The target is the CD-NTase/cGAS isopeptidase of Vibrio cholerae serotype O1.

Target sequence: MMSDVELVFKDESDCLVVIMGHVVTRLLSYRQLHHLTPESAGVLIGERRGQHLVVCDISEPGSGDIRQRCRVDRRGVHHQSRVNEAFERSAGTHLYLGEWHTHPEDRPFPSATDRHSWRRNIVSDESMLLLIVGRKDFWLGKKERELITVFKKIES

Starting nanobody, numbered sequentially along the chain: QLQLVESGGGLVQAGGSLRLSCTASGSTDYMGWFRQGPGKEREFVAYISSNGGRTYYADSVKGRFTISRDNAKNTLYLQMNSLKSEDTAVYYCAAVGLGTLFQRVWGKGTRVTVSS

The two are predicted to dock like this:
Amino acid sequence: MMSDVELVFKDESDCLVVIMGHVVTRLLSYRQLHHLTPESAGVLIGERRGQHLVVCDISEPGSGDIRQRCRVDRRGVHHQSRVNEAFERSAGTHLYLGEWHTHPEDRPFPSATDRHSWRRNIVSDESMLLLIVGRKDFWLGKKERELITVFKKIES
Amino acid sequence: QLQLVESGGGLVQAGGSLRLSCTASGSTDYMGWFRQGPGKEREFVAYISSNGGRTYYADSVKGRFTISRDNAKNTLYLQMNSLKSEDTAVYYCAAVGLGTLFQRVWGKGTRVTVSS
């Protein structure tokens, strides 16, 4: 393991989100570094520790998904299977925490399409993470009902 | 919007039994029971897969609690036997709606009080 550096984010309410280093490495492998690289998407998996969250795993794109440069649809059954496996392996402590997808720009920001999709499709009673992986940076938000709040990455 | 309504809570003597029910307003995938005791965080109790073929229990309830479901009635059950004072909590139903397999919704809870 050459460099497995975790990411830590914090919002204005001191909610911490930790993305474990091996997850960061996998997310970075999906960056749209070339103009033909399709958009990638999956789900975030991990545990809730009070108001804080630890992302321990992800699902990744698979054959059942729709993937294009600027569009991805997580239709493959493997996303649900990954969540179920994590839940079962952890005896119920690892859960679906939200979603991730890539953007082709360096410093990602939610599009109108992203916001519309989240409003329609993310309806949990729990806070859900919204992660966008850009070429050089990340954007992380949290959806709680209809409110989206933004995290800041913490310097180590 | 999937909605969950729990029932069956109440006051029961230690060593006694109680059965909780949770009715969902539509079809569900995974369903489970959680509980929150006084001054404590909400904790996992039991979990059942959509077809009932897989069940999981917290160590503290294994052998005493049984989770089951009736998909024709969209209803989840928790049979609680050999109740202890530490089982006193508000019990919450949780479910993932069919077609929203990644998102959990919660009921409002039903109170269980176990007297010594």

All structures and outcomes here come from computational prediction, and real binding may differ.

Q: The starting nanobody is the first incumbent. How does p.Arg54Lys + p.Leu101Tyr + p.Gln103Ala compare with it?

A: This candidate is expected to be a weaker binder. In the incumbent, Arg54 forms a salt bridge with target Glu88, Leu101 lies against target Gln80, and Gln103 hydrogen-bonds to the target's backbone at Asn121, Val123 and Ser124. Alanine cannot make those side-chain bonds, but the candidate has no reliable predicted placement, so the cause remains open. The incumbent stays.

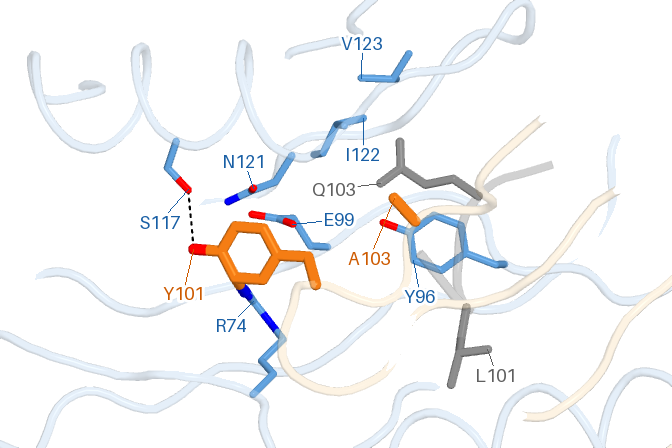
Binder mutations p.Gln103Ala + p.Leu101Tyr, with old side chains in gray, new ones in orange, and target residues including Tyr96, Asn121 and Val123 in blue. In every panel, a dashed line is a polar contact in that particular model; a bond that most other predictions lack is treated as absent in the text.

Q: What happens with p.Asp29Trp + p.Gln103Leu?

A: Weaker binding is expected, and neither mutation is kept. Binder Asp29 only grazes target Gln80, so it has little contact to lose. Leucine at 103 could in principle preserve packing on target Tyr96, though it lacks glutamine's hydrogen-bonding amide. The modelled complex is too uncertain to show what either new side chain does.

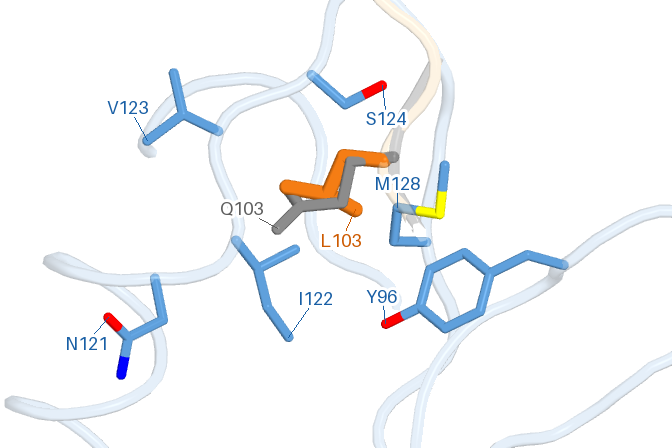
Binder mutation p.Gln103Leu, shown with target Tyr96, Asn121, Ser124 and Met128.

Q: How does the nanobody fare with p.Tyr30His + p.Leu101Tyr + p.Arg104Asn?

A: It is expected to be a weaker binder, so the starting design remains. The incumbent's Tyr30 packs against target Asn84 and hydrogen-bonds to target Glu88, while its Arg104 pairs with target Glu126. Histidine has a shorter reach than tyrosine, and asparagine has no charge for a salt bridge. Either could matter, but without a dependable docked position no single mutation can be blamed.

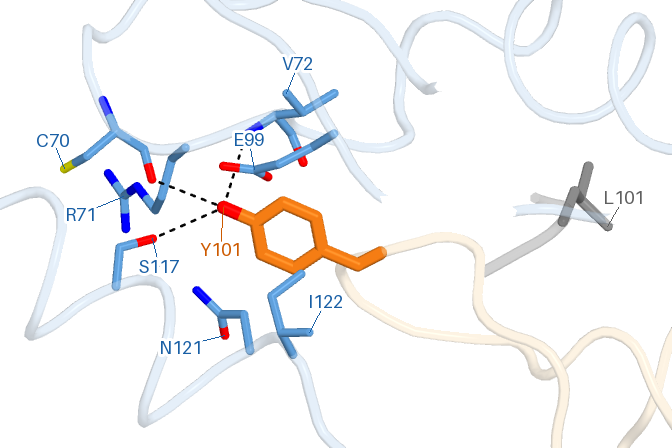
Binder mutation p.Leu101Tyr, with the earlier binder superimposed and target Arg71, Glu99 and Asn121 among the residues drawn.

Q: What is the effect of p.Asp29Trp + p.Leu101Tyr + p.Phe102Asn?

A: The result is expected to be a far stronger binder and becomes the incumbent. Where aspartate hardly reached the target, Trp29 lays its broad ring against the target helix at Asn84, Phe87 and Glu88.

Binder Tyr101 takes over most of the site that Phe102 occupied, packing against target Val43, His79, Gln80 and Tyr96. It keeps the backbone hydrogen bond to target Gln80 and adds a hydrogen bond to target Arg74. The smaller, polar Asn102 retains contact with target Val83 and hydrogen-bonds to target Asn84. Elsewhere, binder Val96 gains contact with target Phe87, while binder Gln103 loses its bonds to the backbone of target Asn121 and Val123.

Both earlier candidates with Tyr101 still had Phe102, so the two rings may compete for one site. That is an inference, since none of these mutations is tested alone.

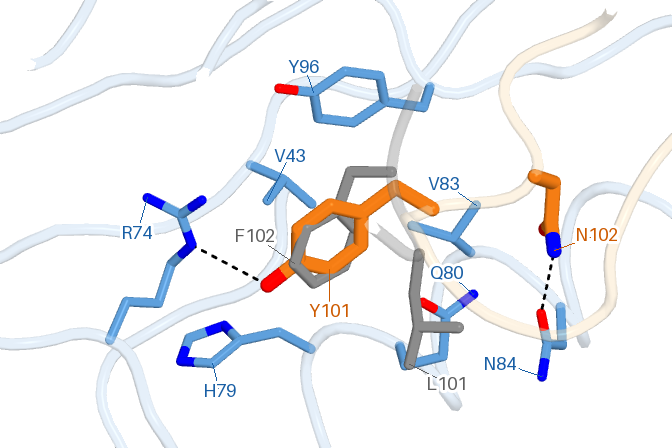
Binder mutations p.Leu101Tyr + p.Phe102Asn with target Val43, Arg74, His79, Gln80, Val83, Asn84 and Tyr96.

Q: Starting from this incumbent, what does p.Arg54Lys + p.Tyr101Arg do?

A: The candidate is probably a weaker binder, though the prediction leaves some doubt, and it is set aside. Lys54 preserves the salt bridge to target Glu88. Arg101 gains a salt bridge to target Glu99 and a bond to the backbone of target Asn121, but leaves target Val43 and His79 and approaches the positive charges of target Arg74 and Arg75. Lost packing and repulsion may outweigh the new polar contacts.

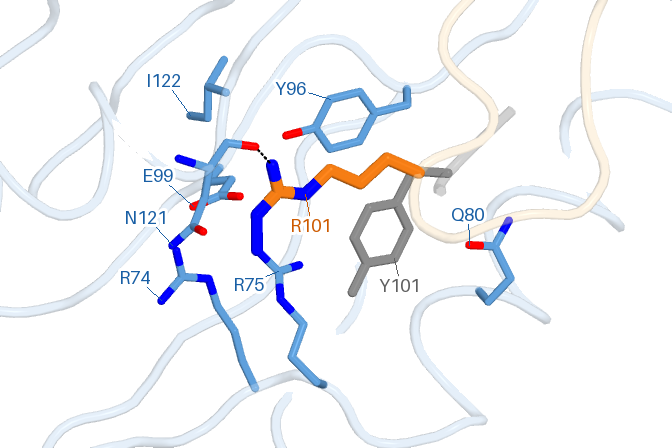
Binder mutation p.Tyr101Arg with target residues including Arg74, Arg75, Glu99 and Asn121.

Q: Where does p.Tyr101Gln + p.Arg104His stand against the incumbent?

A: A far weaker binder is expected, and the incumbent holds. Glutamine lacks the ring that Tyr101 sets against target Val43, His79 and Tyr96. Histidine, short and mostly neutral, is a poor substitute in the salt bridge to target Glu126. Both losses are plausible causes, although no trustworthy arrangement of the complex emerges to confirm them.

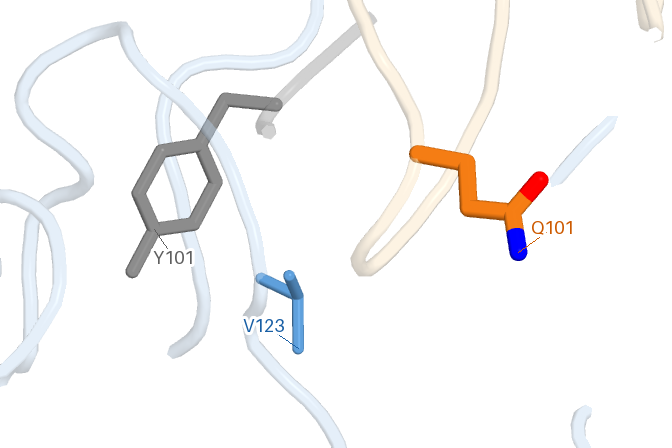
Binder mutation p.Tyr101Gln and target Val123, with the earlier binder superimposed.

Q: What follows from p.Leu98Pro + p.Tyr101Leu + p.Asn102Gly?

A: This combination is expected to bind far more weakly and is dropped. The nanobody shifts on the target. Leu101 touches target Asn121 in place of the tyrosine's site, Gly102 has no side chain to bond with target Asn84, and Pro98 lacks the former backbone bond to target Gln80. Binder Trp29 also slips off target Phe87 and Glu88, suggesting that this binder loop helps position the rest of the interface.

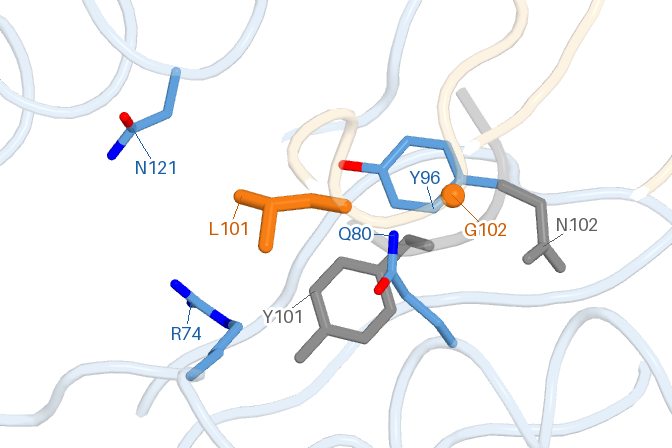
Binder mutations p.Tyr101Leu + p.Asn102Gly with target Arg74, Gln80, Tyr96 and Asn121, and the earlier binder superimposed.

Q: How does p.Tyr101Gln + p.Gln103Leu + p.Arg104Glu perform?

A: It is expected to be a far weaker binder, leaving the incumbent in place. It removes the Tyr101 ring and the Gln103 amide that bonds to target Ser124, and reverses the charge at binder position 104. Glutamate might suit nearby target Arg48 but could repel target Glu126. The candidate's placement is unresolved, so this reasoning rests on the old contacts alone.

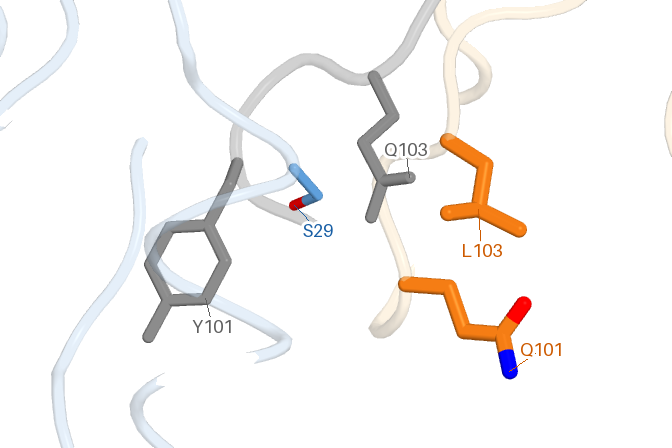
Binder mutations p.Tyr101Gln + p.Gln103Leu and target Ser29, with the earlier binder superimposed.

Q: What about p.Trp29Asp + p.Tyr101Leu + p.Asn102Leu?

A: Much weaker binding is expected, and nothing carries forward. Asp29 makes no lasting contact where tryptophan covered the target helix. Leu101 still meets target His79, Gln80 and Tyr96, but misses target Val43 and the bond to target Arg74. Leu102 packs against target Val83, Asn84 and Phe87 without asparagine's hydrogen bond, and binder Arg54 loses its salt bridge. Extra hydrophobic contact at 102 apparently cannot offset these losses.

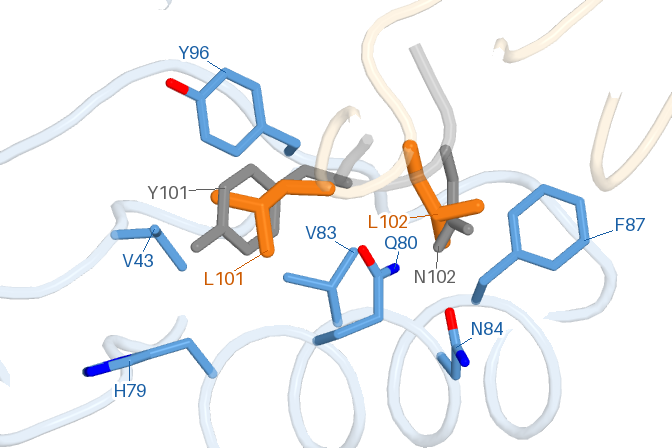
Binder mutations p.Tyr101Leu + p.Asn102Leu with target residues including His79, Val83, Asn84 and Tyr96.

Q: How does the incumbent respond to p.Trp29Leu + p.Leu98Ile + p.Gly99His?

A: The candidate is expected to be a far weaker binder and is discarded. Leucine offers the target helix less surface than Trp29. Near target Gln80, a beta-branched isoleucine and the loss of flexible Gly99 could strain the binder loop. These explanations are tentative because the new contacts cannot be reliably modelled.

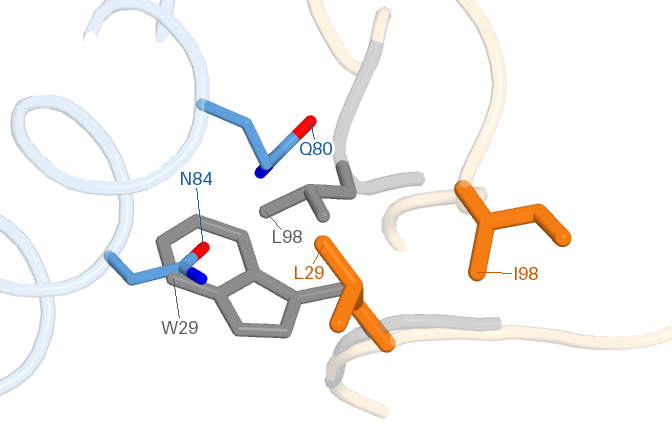
Binder mutations p.Trp29Leu + p.Leu98Ile with target Gln80 and Asn84, and the earlier binder superimposed.

Q: What comes of p.Leu98Pro + p.Gln103Pro?

A: A stronger binder is expected, and both prolines enter the incumbent. Neither touches the target steadily. Binder residues 98 and 100 lose backbone bonds to target Gln80, and position 103 gives up target Tyr96, Ser124 and Met128. Binder Asn102 trades packing on target Val83 for a hydrogen bond to target Gln80, and binder Arg54 adds packing on target Glu88. These contacts do not readily explain the gain. Proline restricts the backbone and may favor the loop's bound shape.

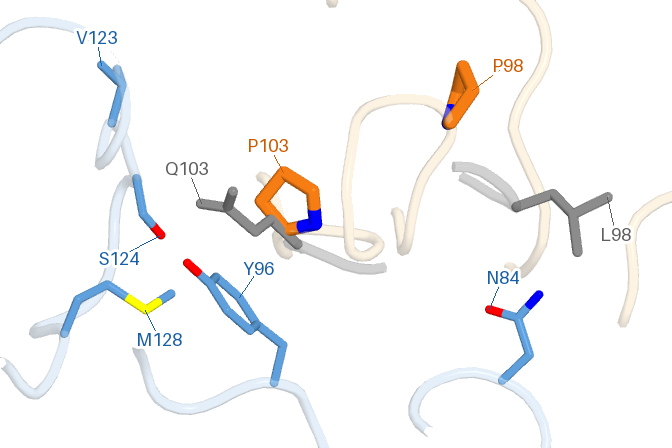
Binder mutations p.Gln103Pro + p.Leu98Pro with target Asn84, Tyr96, Val123, Ser124 and Met128.

Q: With those prolines in place, what does p.Arg54Lys + p.Val96Leu + p.Thr100Lys do?

A: Binding is expected to be about the same, so the incumbent stays. Lys54 reproduces arginine's contacts with target Glu88. Binder Leu96 keeps target Phe87 and also reaches target Leu95, while Lys100 bonds to target Gln80 through its backbone. Binder Asn102 loses its bond to target Asn84, which may cancel these gains.

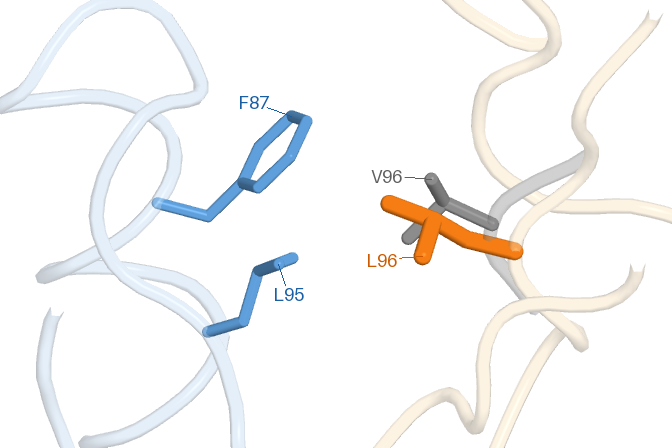
Binder mutation p.Val96Leu with target Phe87 and Leu95.

Q: How does p.Arg54Lys + p.Val96Leu + p.Pro103Leu compare?

A: It is expected to be a comparable binder and is not adopted. Binder Lys54 and Leu96 behave as before, and Leu103 packs against target Tyr96 and Met128, which proline did not. The bond from binder Asn102 to target Asn84 disappears again, hinting that a mutation shared by these two candidates disturbs it. Added contacts need not improve predicted binding.

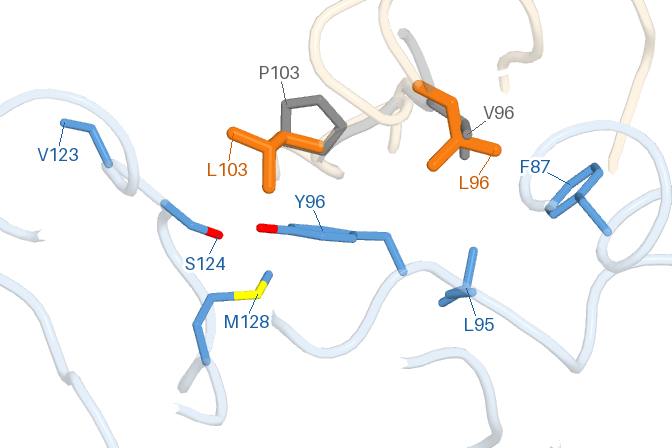
Binder mutations p.Val96Leu + p.Pro103Leu with target residues including Phe87, Leu95, Tyr96 and Met128.

Q: What is the result of p.Ser50Asp + p.Gly97Leu + p.Pro103Leu?

A: This candidate is expected to be a slightly stronger binder and becomes the incumbent. Leu103 adds hydrophobic contact with target Tyr96, and binder Tyr101 and Asn102 both gain packing on target Val83. Binder positions 50 and 97 make no persistent target contact before or after, so any contribution from them is presumably indirect. Closer packing may explain the small gain, but no one mutation can take the credit.

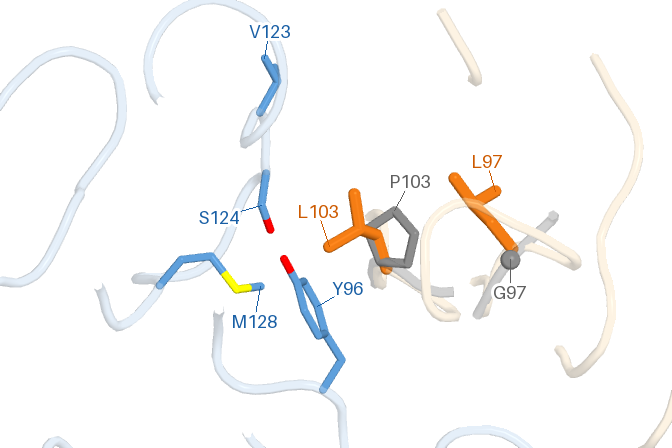
Binder mutations p.Pro103Leu + p.Gly97Leu with target Tyr96, Val123, Ser124 and Met128.

That incumbent is the best design overall: QLQLVESGGGLVQAGGSLRLSCTASGSTWYMGWFRQGPGKEREFVAYISDNGGRTYYADSVKGRFTISRDNAKNTLYLQMNSLKSEDTAVYYCAAVLPGTYNLRVWGKGTRVTVSS

Relative to the start, it carries p.Asp29Trp + p.Ser50Asp + p.Gly97Leu + p.Leu98Pro + p.Leu101Tyr + p.Phe102Asn + p.Gln103Leu. It is expected to be a far stronger binder, and its interface is predicted with confidence.

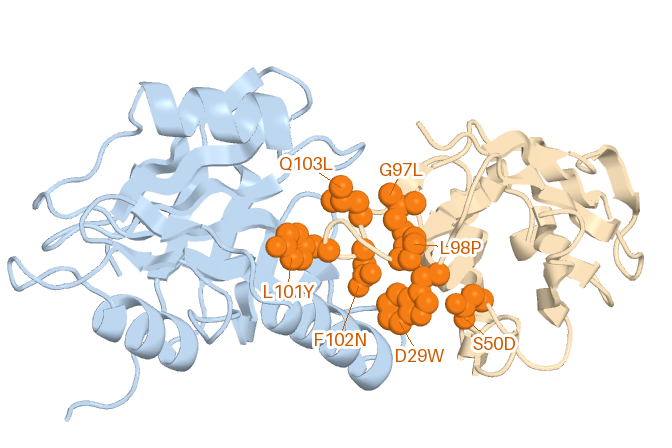
The whole final complex, with the target pale blue, the binder pale orange, and side chains that differ from the start as orange spheres.

For this target, the predictions favor two aromatic anchors on the binder: Trp29 against the target helix around Phe87, and Tyr101 among target Val43, His79 and Tyr96, within bonding reach of target Arg74. They favor pairing that tyrosine with a small polar neighbor, Asn102, which bonds to target Gln80 and Asn84. Around this core, the best design keeps binder Tyr30 and Tyr47 on target Phe87, a positive charge at 54 for target Glu88 (lysine appears to serve too), and binder Arg104 and Trp106 at target Glu126. Proline fits at binder position 98, and 103 accepts proline or leucine once the anchors are present. The predictions disfavor combinations that shrink Trp29, replace Tyr101 with an aliphatic, amide or positively charged side chain, keep Phe102 beside Tyr101, or remove the positive charge at 104.